The binder in this story covers a mostly helical surface on its target, a MerR-family DNA-binding transcriptional regulator from Paenibacillus sp. UNC496MF. One end of that surface is rich in charged and polar side chains, the middle offers tyrosine rings and a lysine, and the other end is more hydrophobic. All structures and binding outcomes here come from computation, not from measurement.

The target sequence, which may be one domain of the protein: MYSIGQVAELTGFSIDTLRYYEKIGLTKPPERGPGGQRAYSEEDVRMLSSLHCLKVTGLSLEEMKAFLQEGRCFANPAFPLSAEDREIITSRTRILSEHLARMEAQYVALASIIGQTKEKLDFYNGILEKETVIK

The starting design, a 71-residue minibinder: NSASREAIGELERQIAAVRAAQEEVRRRRAANDGDDDLEDELSALAGALEVLEQDLEFQAFTEILKVLQNQ

The two are predicted to dock like this:
């Protein structure tokens, strides 16, 4: 079991953000330890770490709510899938696919801008080089 | 207006609202020291602000990419 401070260190979320997500119901309240302190499981840490990666790459609060709906873990799925589990997995796949497409578009845009910036840098360095060499 | 500029404006309004709520809770705390519910509320408002500011930074970055691509 992990403290909220340990979860913050392991996942990248601040303690304040973890409390906010609990308060708005995005995440379930964690179990409480003997002293009343929040106690998080290893599964909680893994889920929150994955969520942090999605959040910092632009996943919206609405998308996070939809992704975490039902709270099911599919590390060891039972086959054939129930209709309910199929719906959950299908919804999560759609959310991730749309998010991946957005990330890929940003990557292409950034690569283009880096190329343009390198060209501008070469141009100005070329001017500076000519001034230094004076022909 | 682009959709990105509208999203930035909405985030700025939400951030202003959270900051106003922080000031209100701070005023209540000054009148009632040591209220654990007020401290919890301040912590959650700080978290909300962090999330909104990160979203704003991301939208601003996205807008910058659009501007640079149109050159």
């Amino acid at each position: 079991m992990y403290s909220i401070g340990q979860v913050a260190e392991l996942t990248g979320f601040s303690i304040d953000t973890l409390r906010y997500y609990e308060k708005i119901g995005l995440t379930k309240p964690p179990e409480r330890g003997p002293g009343g302190q929040r106690a998080y499981s290893e599964e909680d840490v893994r889920m929150l770490s994955s969520l942090h990666c999605l959040k910092v790459t632009g996943l919206s609060l609405e998308e996070m709510k939809a992704f975490l709906q039902e709270g099911r873990c599919f590390a060891n799925p039972a086959f054939p899938l129930s209709a309910e589990d199929r719906e959950i997995i299908t919804s999560r796949t759609r959310i991730l696919s749309e998010h991946l497409a957005r990330m890929e578009a940003q990557y292409v845009a950034l690569a283009s801008i880096i190329g343009q910036t390198k060209e501008k840098l070469d141009f100005y360095n070329g001017i500076l080089e000519k001034e230094t060499v004076i022909k | 207006n682009s959709a990105s500029r509208e999203a930035i404006g909405e985030l700025e309004r939400q951030i202003a609202a959270v900051r106003a709520a922080q000031e209100e809770v701070r005023r209540r705390r000054a009148a009632n020291d040591g209220d654990d519910d007020l401290e919890d509320e301040l912590s959650a408002l700080a978290g909300a602000l962090e999330v909104l500011e990160q979203d704003l930074e991301f939208q601003a970055f996205t807008e910058i990419l659009k501007v640079l691509q149109n050159q």

The binder's second helix lies along this surface, running from the target's D16 and R19, past Y20, Y21 and K55, to Q106, A109 and I113. In each round, a script makes one or more swaps in the running best, which at first is the starting design. Swaps always refer to binder residues.

## Round 1: S43N

Q: The binder's S43 hydrogen-bonds to the target's D16 and R19. What happens with asparagine there?

A: S43N comes out behind in the prediction and is dropped. It has no reliably modelled position on the target, but the longer side chain may fit poorly where serine's small hydroxyl sat.

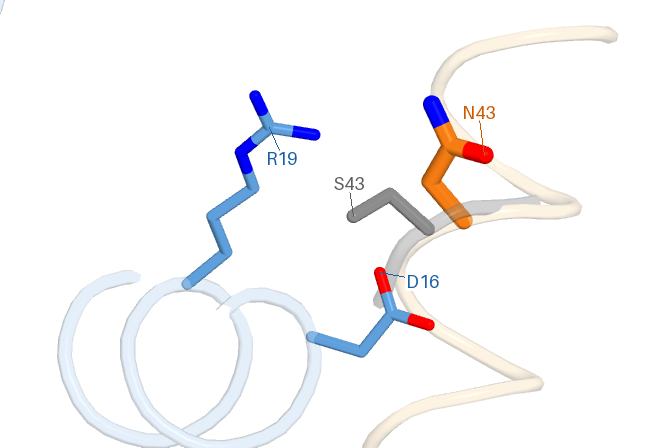
S43N beside the target's D16 and R19, with the old side chain in gray, the new one in orange and target residues in blue. Here and below, any dashes link polar atoms that lie close in one sampled model; some don't hold up in repeat predictions, and the text doesn't count them.

## Round 2: L68V

Q: The binder's L68 rests against the target's I113. How does the shorter valine compare?

A: The prediction is about level, so leucine stays. Valine still reaches I113, which suggests that this contact does not depend on leucine's exact shape.

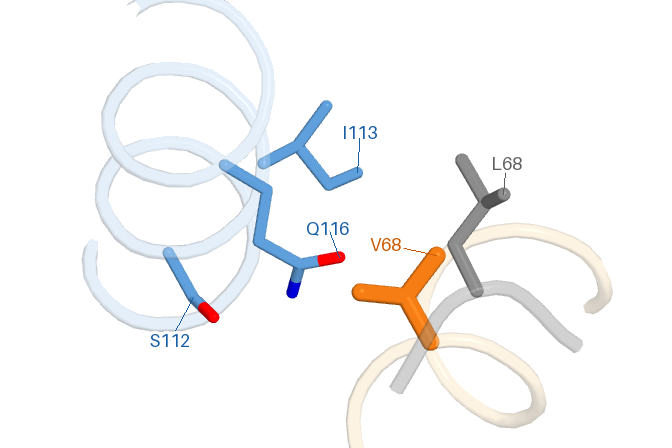
L68V with the target's S112, I113 and Q116.

## Round 3: I64T

Q: I64, on the binder's second helix, has no lasting contact with the target. What does a smaller, more polar threonine do?

A: I64T is a better predicted binder and becomes the running best. Threonine has no lasting target contact either, so the contacts do not explain the gain.

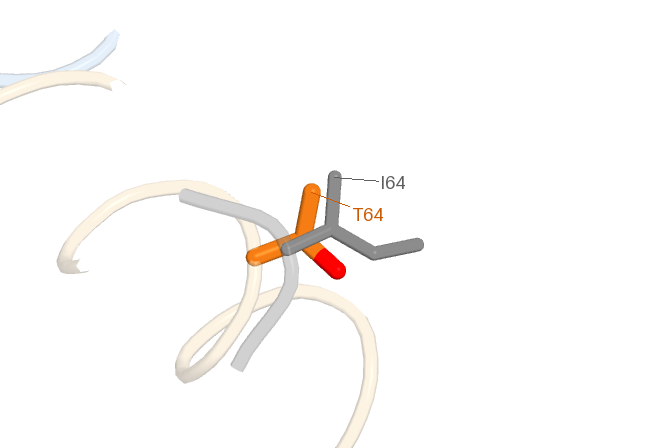
I64T, with no target residue near enough to draw.

## Round 4: S43D

Q: In the running best, S43 hydrogen-bonds to the target's D16. How does aspartate fare in its place?

A: It underperforms badly in silico, and serine stays. No dependable bound arrangement emerges. Like asparagine, aspartate is bulkier than serine, and its negative charge probably adds repulsion from D16.

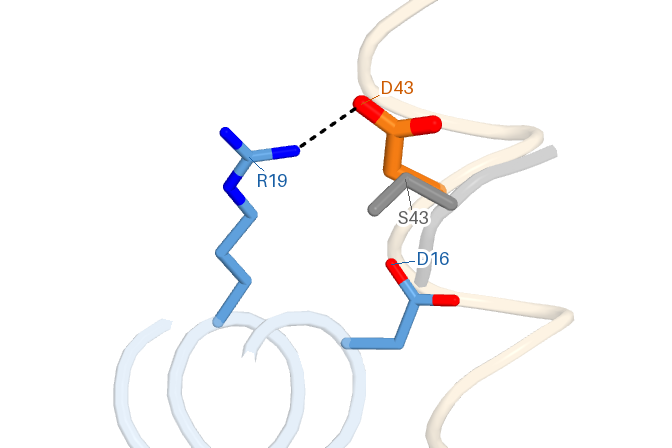
S43D next to the target's D16 and R19.

## Round 5: Q69L

Q: Near the binder's C-terminus, Q69 lies against the target's A109. What if it becomes leucine?

A: Q69L is a poorer predicted binder and is set aside. Its placement is uncertain, leaving no contacts to explain why. A nonpolar neighbor on the target is evidently not enough reason to choose a nonpolar side chain.

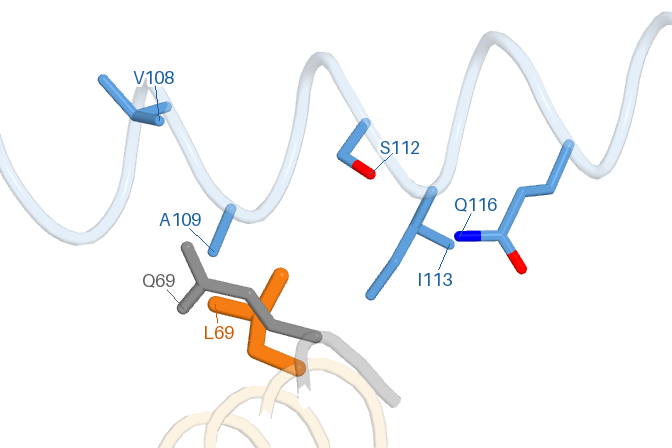
Q69L with the target's V108, A109, S112, I113 and Q116.

## Round 6: L38E/D40E/T62A

Q: The binder's L38 has no regular target partner, its D40 forms a salt bridge with the target's R19, and its T62 hydrogen-bonds to the target's Q106. What comes of swapping all three?

A: L38E/D40E/T62A comes out ahead in the prediction and is carried forward. E40 keeps the bridge to R19, lies against that arginine and also pairs with the target's R38. E38 still lacks a partner, and A62 only grazes Q106. Glutamate's longer reach is a plausible reason, though no single swap can be credited.

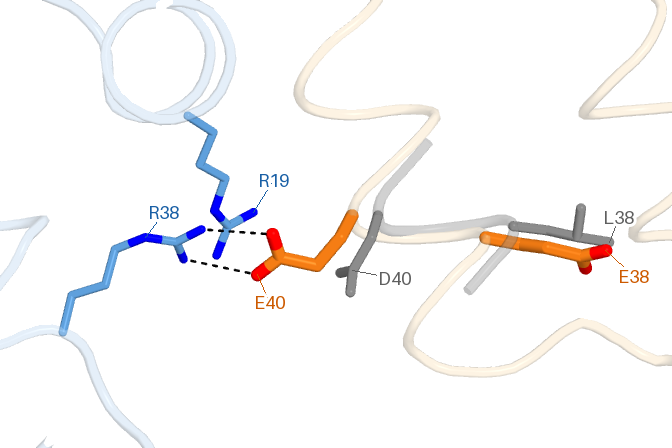
L38E/D40E with the target's R19 and R38.

## Round 7: D55V

Q: The binder's D55 makes a salt bridge with the target's K55. What is the effect of valine?

A: D55V falls far behind in the prediction, so aspartate remains. The variant cannot be placed with confidence. Valine offers the lysine no opposite charge, a likely reason for the loss.

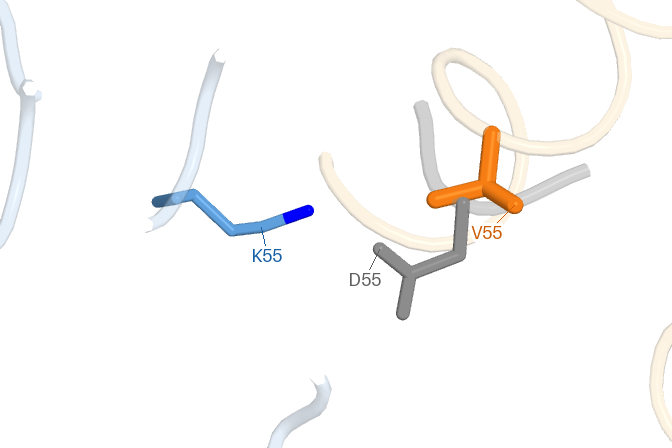
D55V, laid onto the earlier design's pose, with the target's K55.

## Round 8: L68Y

Q: The binder's L68 still sits against the target's I113. What does a large aromatic tyrosine change?

A: L68Y roughly ties in silico and is not adopted. Tyrosine touches I113 and also the target's Q116, to no evident benefit. With valine also level, this position seems tolerant of size.

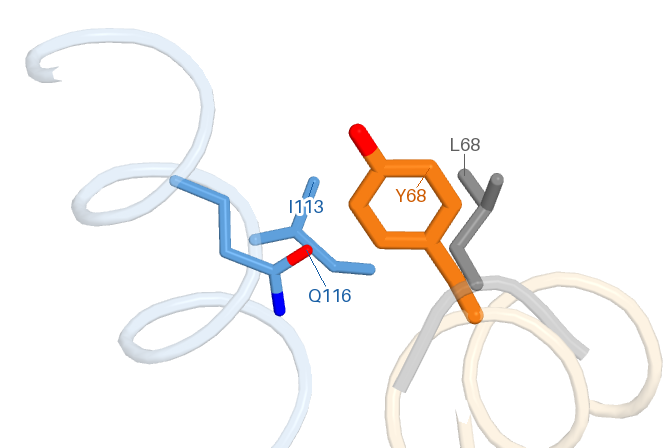
L68Y alongside the target's I113 and Q116.

## Round 9: V51T

Q: The binder's V51 nestles against the target's Y20, Y21 and K55. How does threonine, similar in shape but polar, compare?

A: V51T underperforms in silico, and valine is kept. Threonine holds on to Y20 alone, and the binder's E40 loses its packing against the target's R19. Trading a methyl group for a hydroxyl probably suits this aromatic patch poorly.

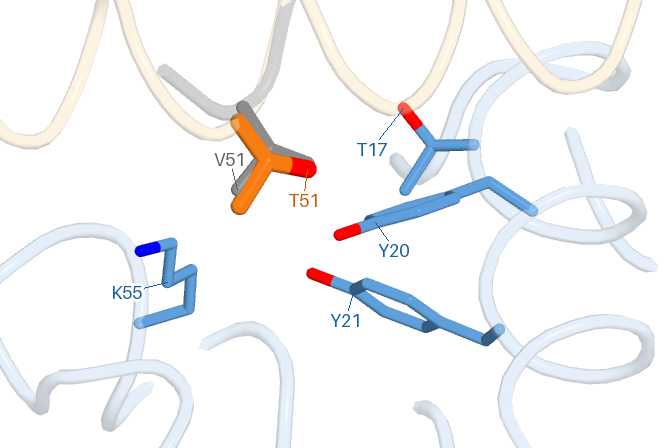
V51T among the target's T17, Y20, Y21 and K55.

## Round 10: E50H/A62K/L65K

Q: The binder's E50 hydrogen-bonds to the target's S14 and T17, close to the similarly charged D16. Its A62 grazes the target's Q106, and its L65 leans on the target's Q106 and L110. What do a histidine and two lysines bring?

A: The result is a much poorer predicted binder, and it is discarded. There is no trustworthy model of its contacts. Disrupted hydrogen bonds at position 50 or new charges at 62 and 65 could be responsible.

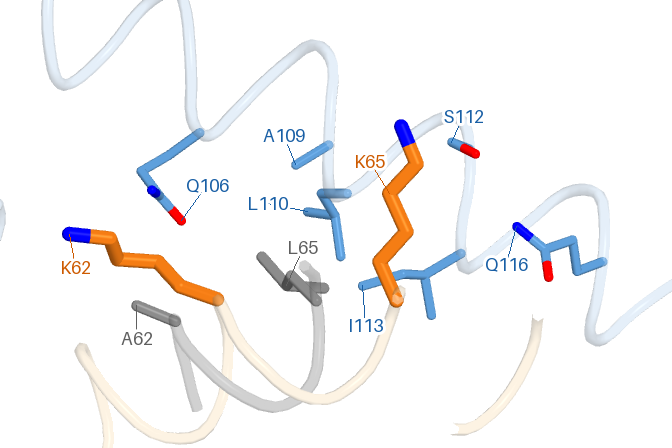
A62K/L65K with the target's Q106, A109, L110, S112, I113 and Q116.

## Round 11: E40Q/G47H/A62S

Q: The binder's E40 pairs with the target's R19 and R38, its G47 skims the target's D16, T17 and Y20, and its A62 brushes the target's Q106. How do glutamine, histidine and serine do in those places?

A: They come out far behind in the prediction, and none is kept. The binding geometry is unresolved. Glutamine gives up the charge that attracts the arginines, and histidine may be too large for glycine's spot, but the effects cannot be separated.

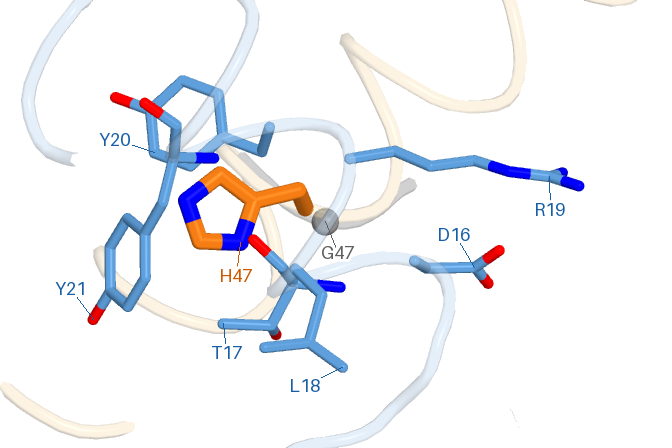
G47H, laid onto the earlier design's pose, with target residues D16 through Y21.

## Round 12: A62G

Q: The binder's A62 makes only slight contact with the target's Q106. What happens without its methyl group?

A: Predicted binding is essentially unchanged, and alanine stays. Glycine still grazes Q106, while the binder's F58 leaves that residue and picks up the target's V56. The methyl group seems to contribute little.

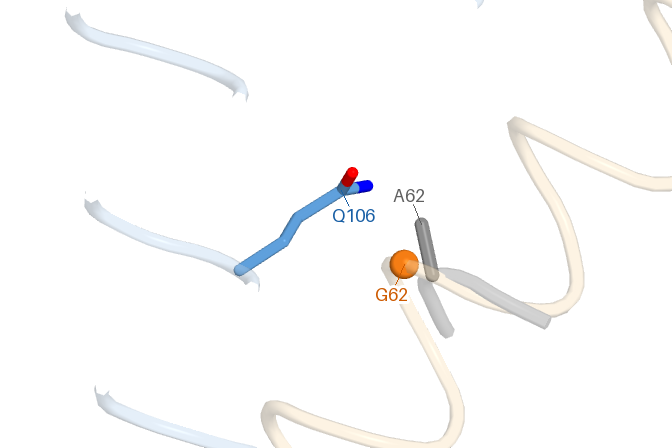
A62G near the target's Q106.

## Round 13: E40W/E50Y/V51K

Q: The binder's E40 bridges to the target's R19 and R38, its E50 bonds to the target's S14 and T17, and its V51 meets the target's Y20, Y21 and K55. What about two aromatics and a lysine instead?

A: This combination heavily underperforms in silico and is dropped. No convincing complex is modelled. The swaps remove acidic partners for the target's polar end and bring a charge to a nonpolar contact, any of which might account for it.

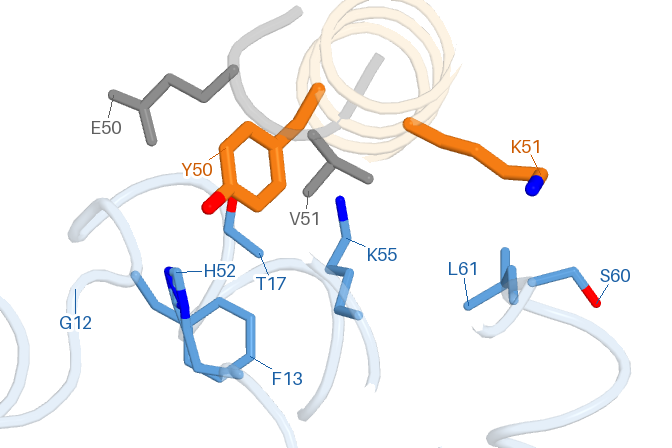
E50Y/V51K with target residues including F13, T17, K55 and L61.

## Round 14: L52H

Q: L52, on the binder's second helix, makes no consistent contact with the target. What does histidine do there?

A: L52H comes out far ahead in the prediction and is the new running best. Histidine has no consistent target contact either. Elsewhere, R29 on the binder's first helix gains a salt bridge with the target's D16, while also nearing the target's positively charged R19, and the binder's V51 loses touch with the target's K55. The swap may shift how the binder's helices sit, bringing R29 into play, though that is an inference.

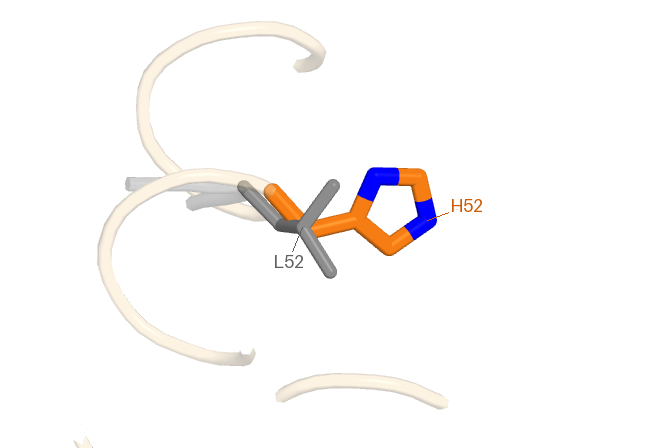
L52H, with no target residue close enough to show.

## Round 15: L65S

Q: The binder's L65 now rests on the target's Q106 and A109. How does serine compare?

A: L65S is a poorer predicted binder, so leucine remains. Serine only just reaches A109, and is probably too short and polar to cover the surface that leucine does.

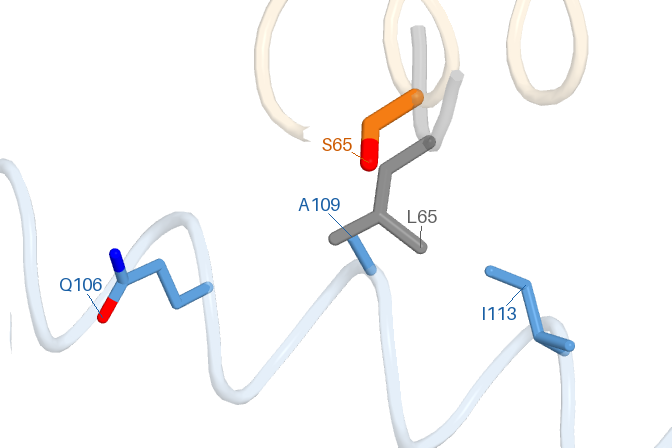
L65S with the target's Q106, A109 and I113.

## Round 16: E50A

Q: The binder's E50 hydrogen-bonds to the target's S14 and T17. What follows from alanine?

A: The variant lands behind in the prediction and is not kept. Only a faint contact with T17 remains. Glutamate's carboxylate can accept hydrogen bonds that alanine cannot, which likely explains the difference.

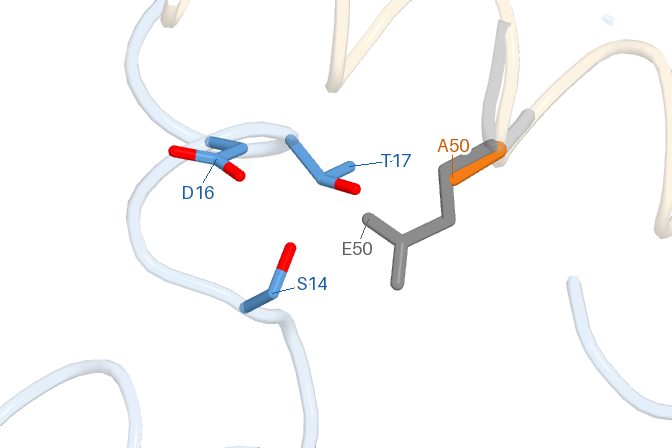
E50A beside the target's S14, D16 and T17.

## Round 17: R29G/V51R/Q69S

Q: The binder's R29 pairs with the target's D16, its V51 fits against the target's T17, Y20 and Y21, and its Q69 touches the target's A109. What do glycine, arginine and serine make of these sites?

A: Together they give a far poorer predicted binder, and the running best stands. Where the variant sits is unclear. A long, charged arginine at position 51 is a suspect, given the other polar swaps there, but the loss of R29 or Q69 may matter too.

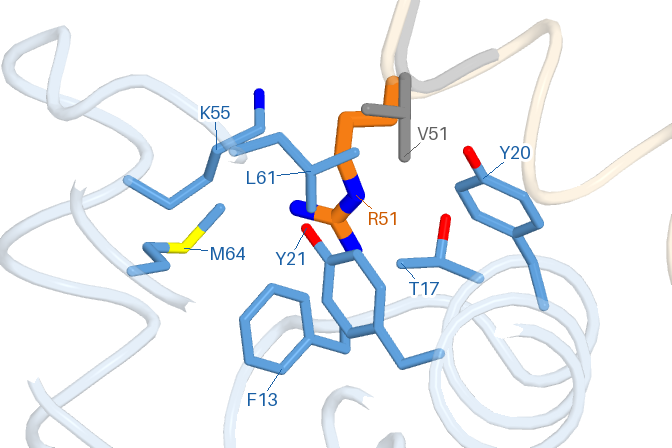
V51R, laid onto the earlier design's pose, with target residues including T17, Y20, Y21 and K55.

## Round 18: G47L

Q: The binder's G47 lightly touches the target's D16, T17 and Y20. What happens when it gains a leucine side chain?

A: G47L underperforms by a wide margin in silico, and glycine stays. No credible docked position is found. The helix probably passes so close to the target here that a bulky side chain has no room, which would also fit round 11.

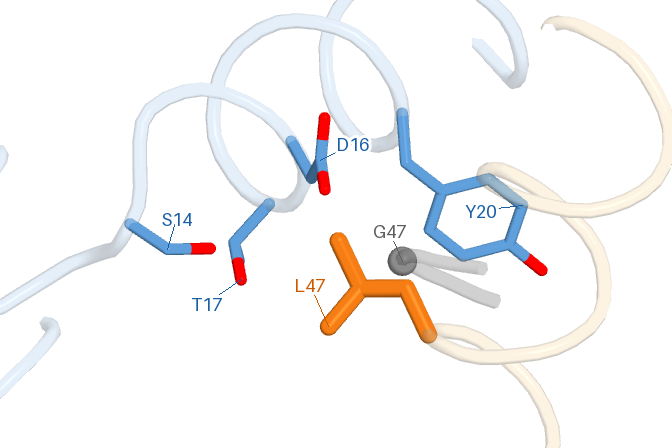
G47L with the target's S14, D16, T17 and Y20.

## The overall best

The best design is the one from round 14. It carries L38E/D40E/L52H/T62A/I64T and is a far better predicted binder than the start, with a confidently modelled interface.

Its sequence: NSASREAIGELERQIAAVRAAQEEVRRRRAANDGDDDEEEELSALAGALEVHEQDLEFQAFAETLKVLQNQ

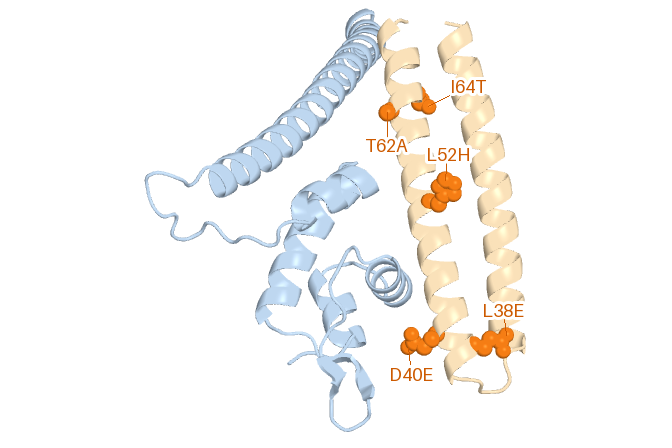
The whole final complex, with the target in pale blue, the binder in pale orange and the side chains that differ from the start as orange spheres.

## What this target wants

At the polar end, the predictions favor well-matched charges and hydrogen bonds: glutamate at binder position 40 for the target's R19 and R38, a small serine at 43 for D16 and R19, and glutamate at 50 for S14 and T17. The best design also offers D16 an arginine from position 29.

In the middle, they favor glycine at binder position 47 and a compact, nonpolar valine at 51 against the target's Y20 and Y21. Aspartate is strongly preferred to valine at 55, although in the final model it is the binder's Q54 that bonds to the target's K55. The binder's F58, never swapped, covers the target's T57, G58 and Q106.

At the other end, leucine at binder position 65 and glutamine at 69 are favored against the target's A109. Position 68 accepts valine, leucine or tyrosine, and 62 accepts alanine or glycine.

The swaps to avoid, by these predictions, add bulk at 47, size or negative charge at 43, or polarity at 51, or strip the carboxylate from 50 or 55. Positions outside the contact surface deserve attention too, since histidine at 52 and threonine at 64 are both favored without any steady contact with the target.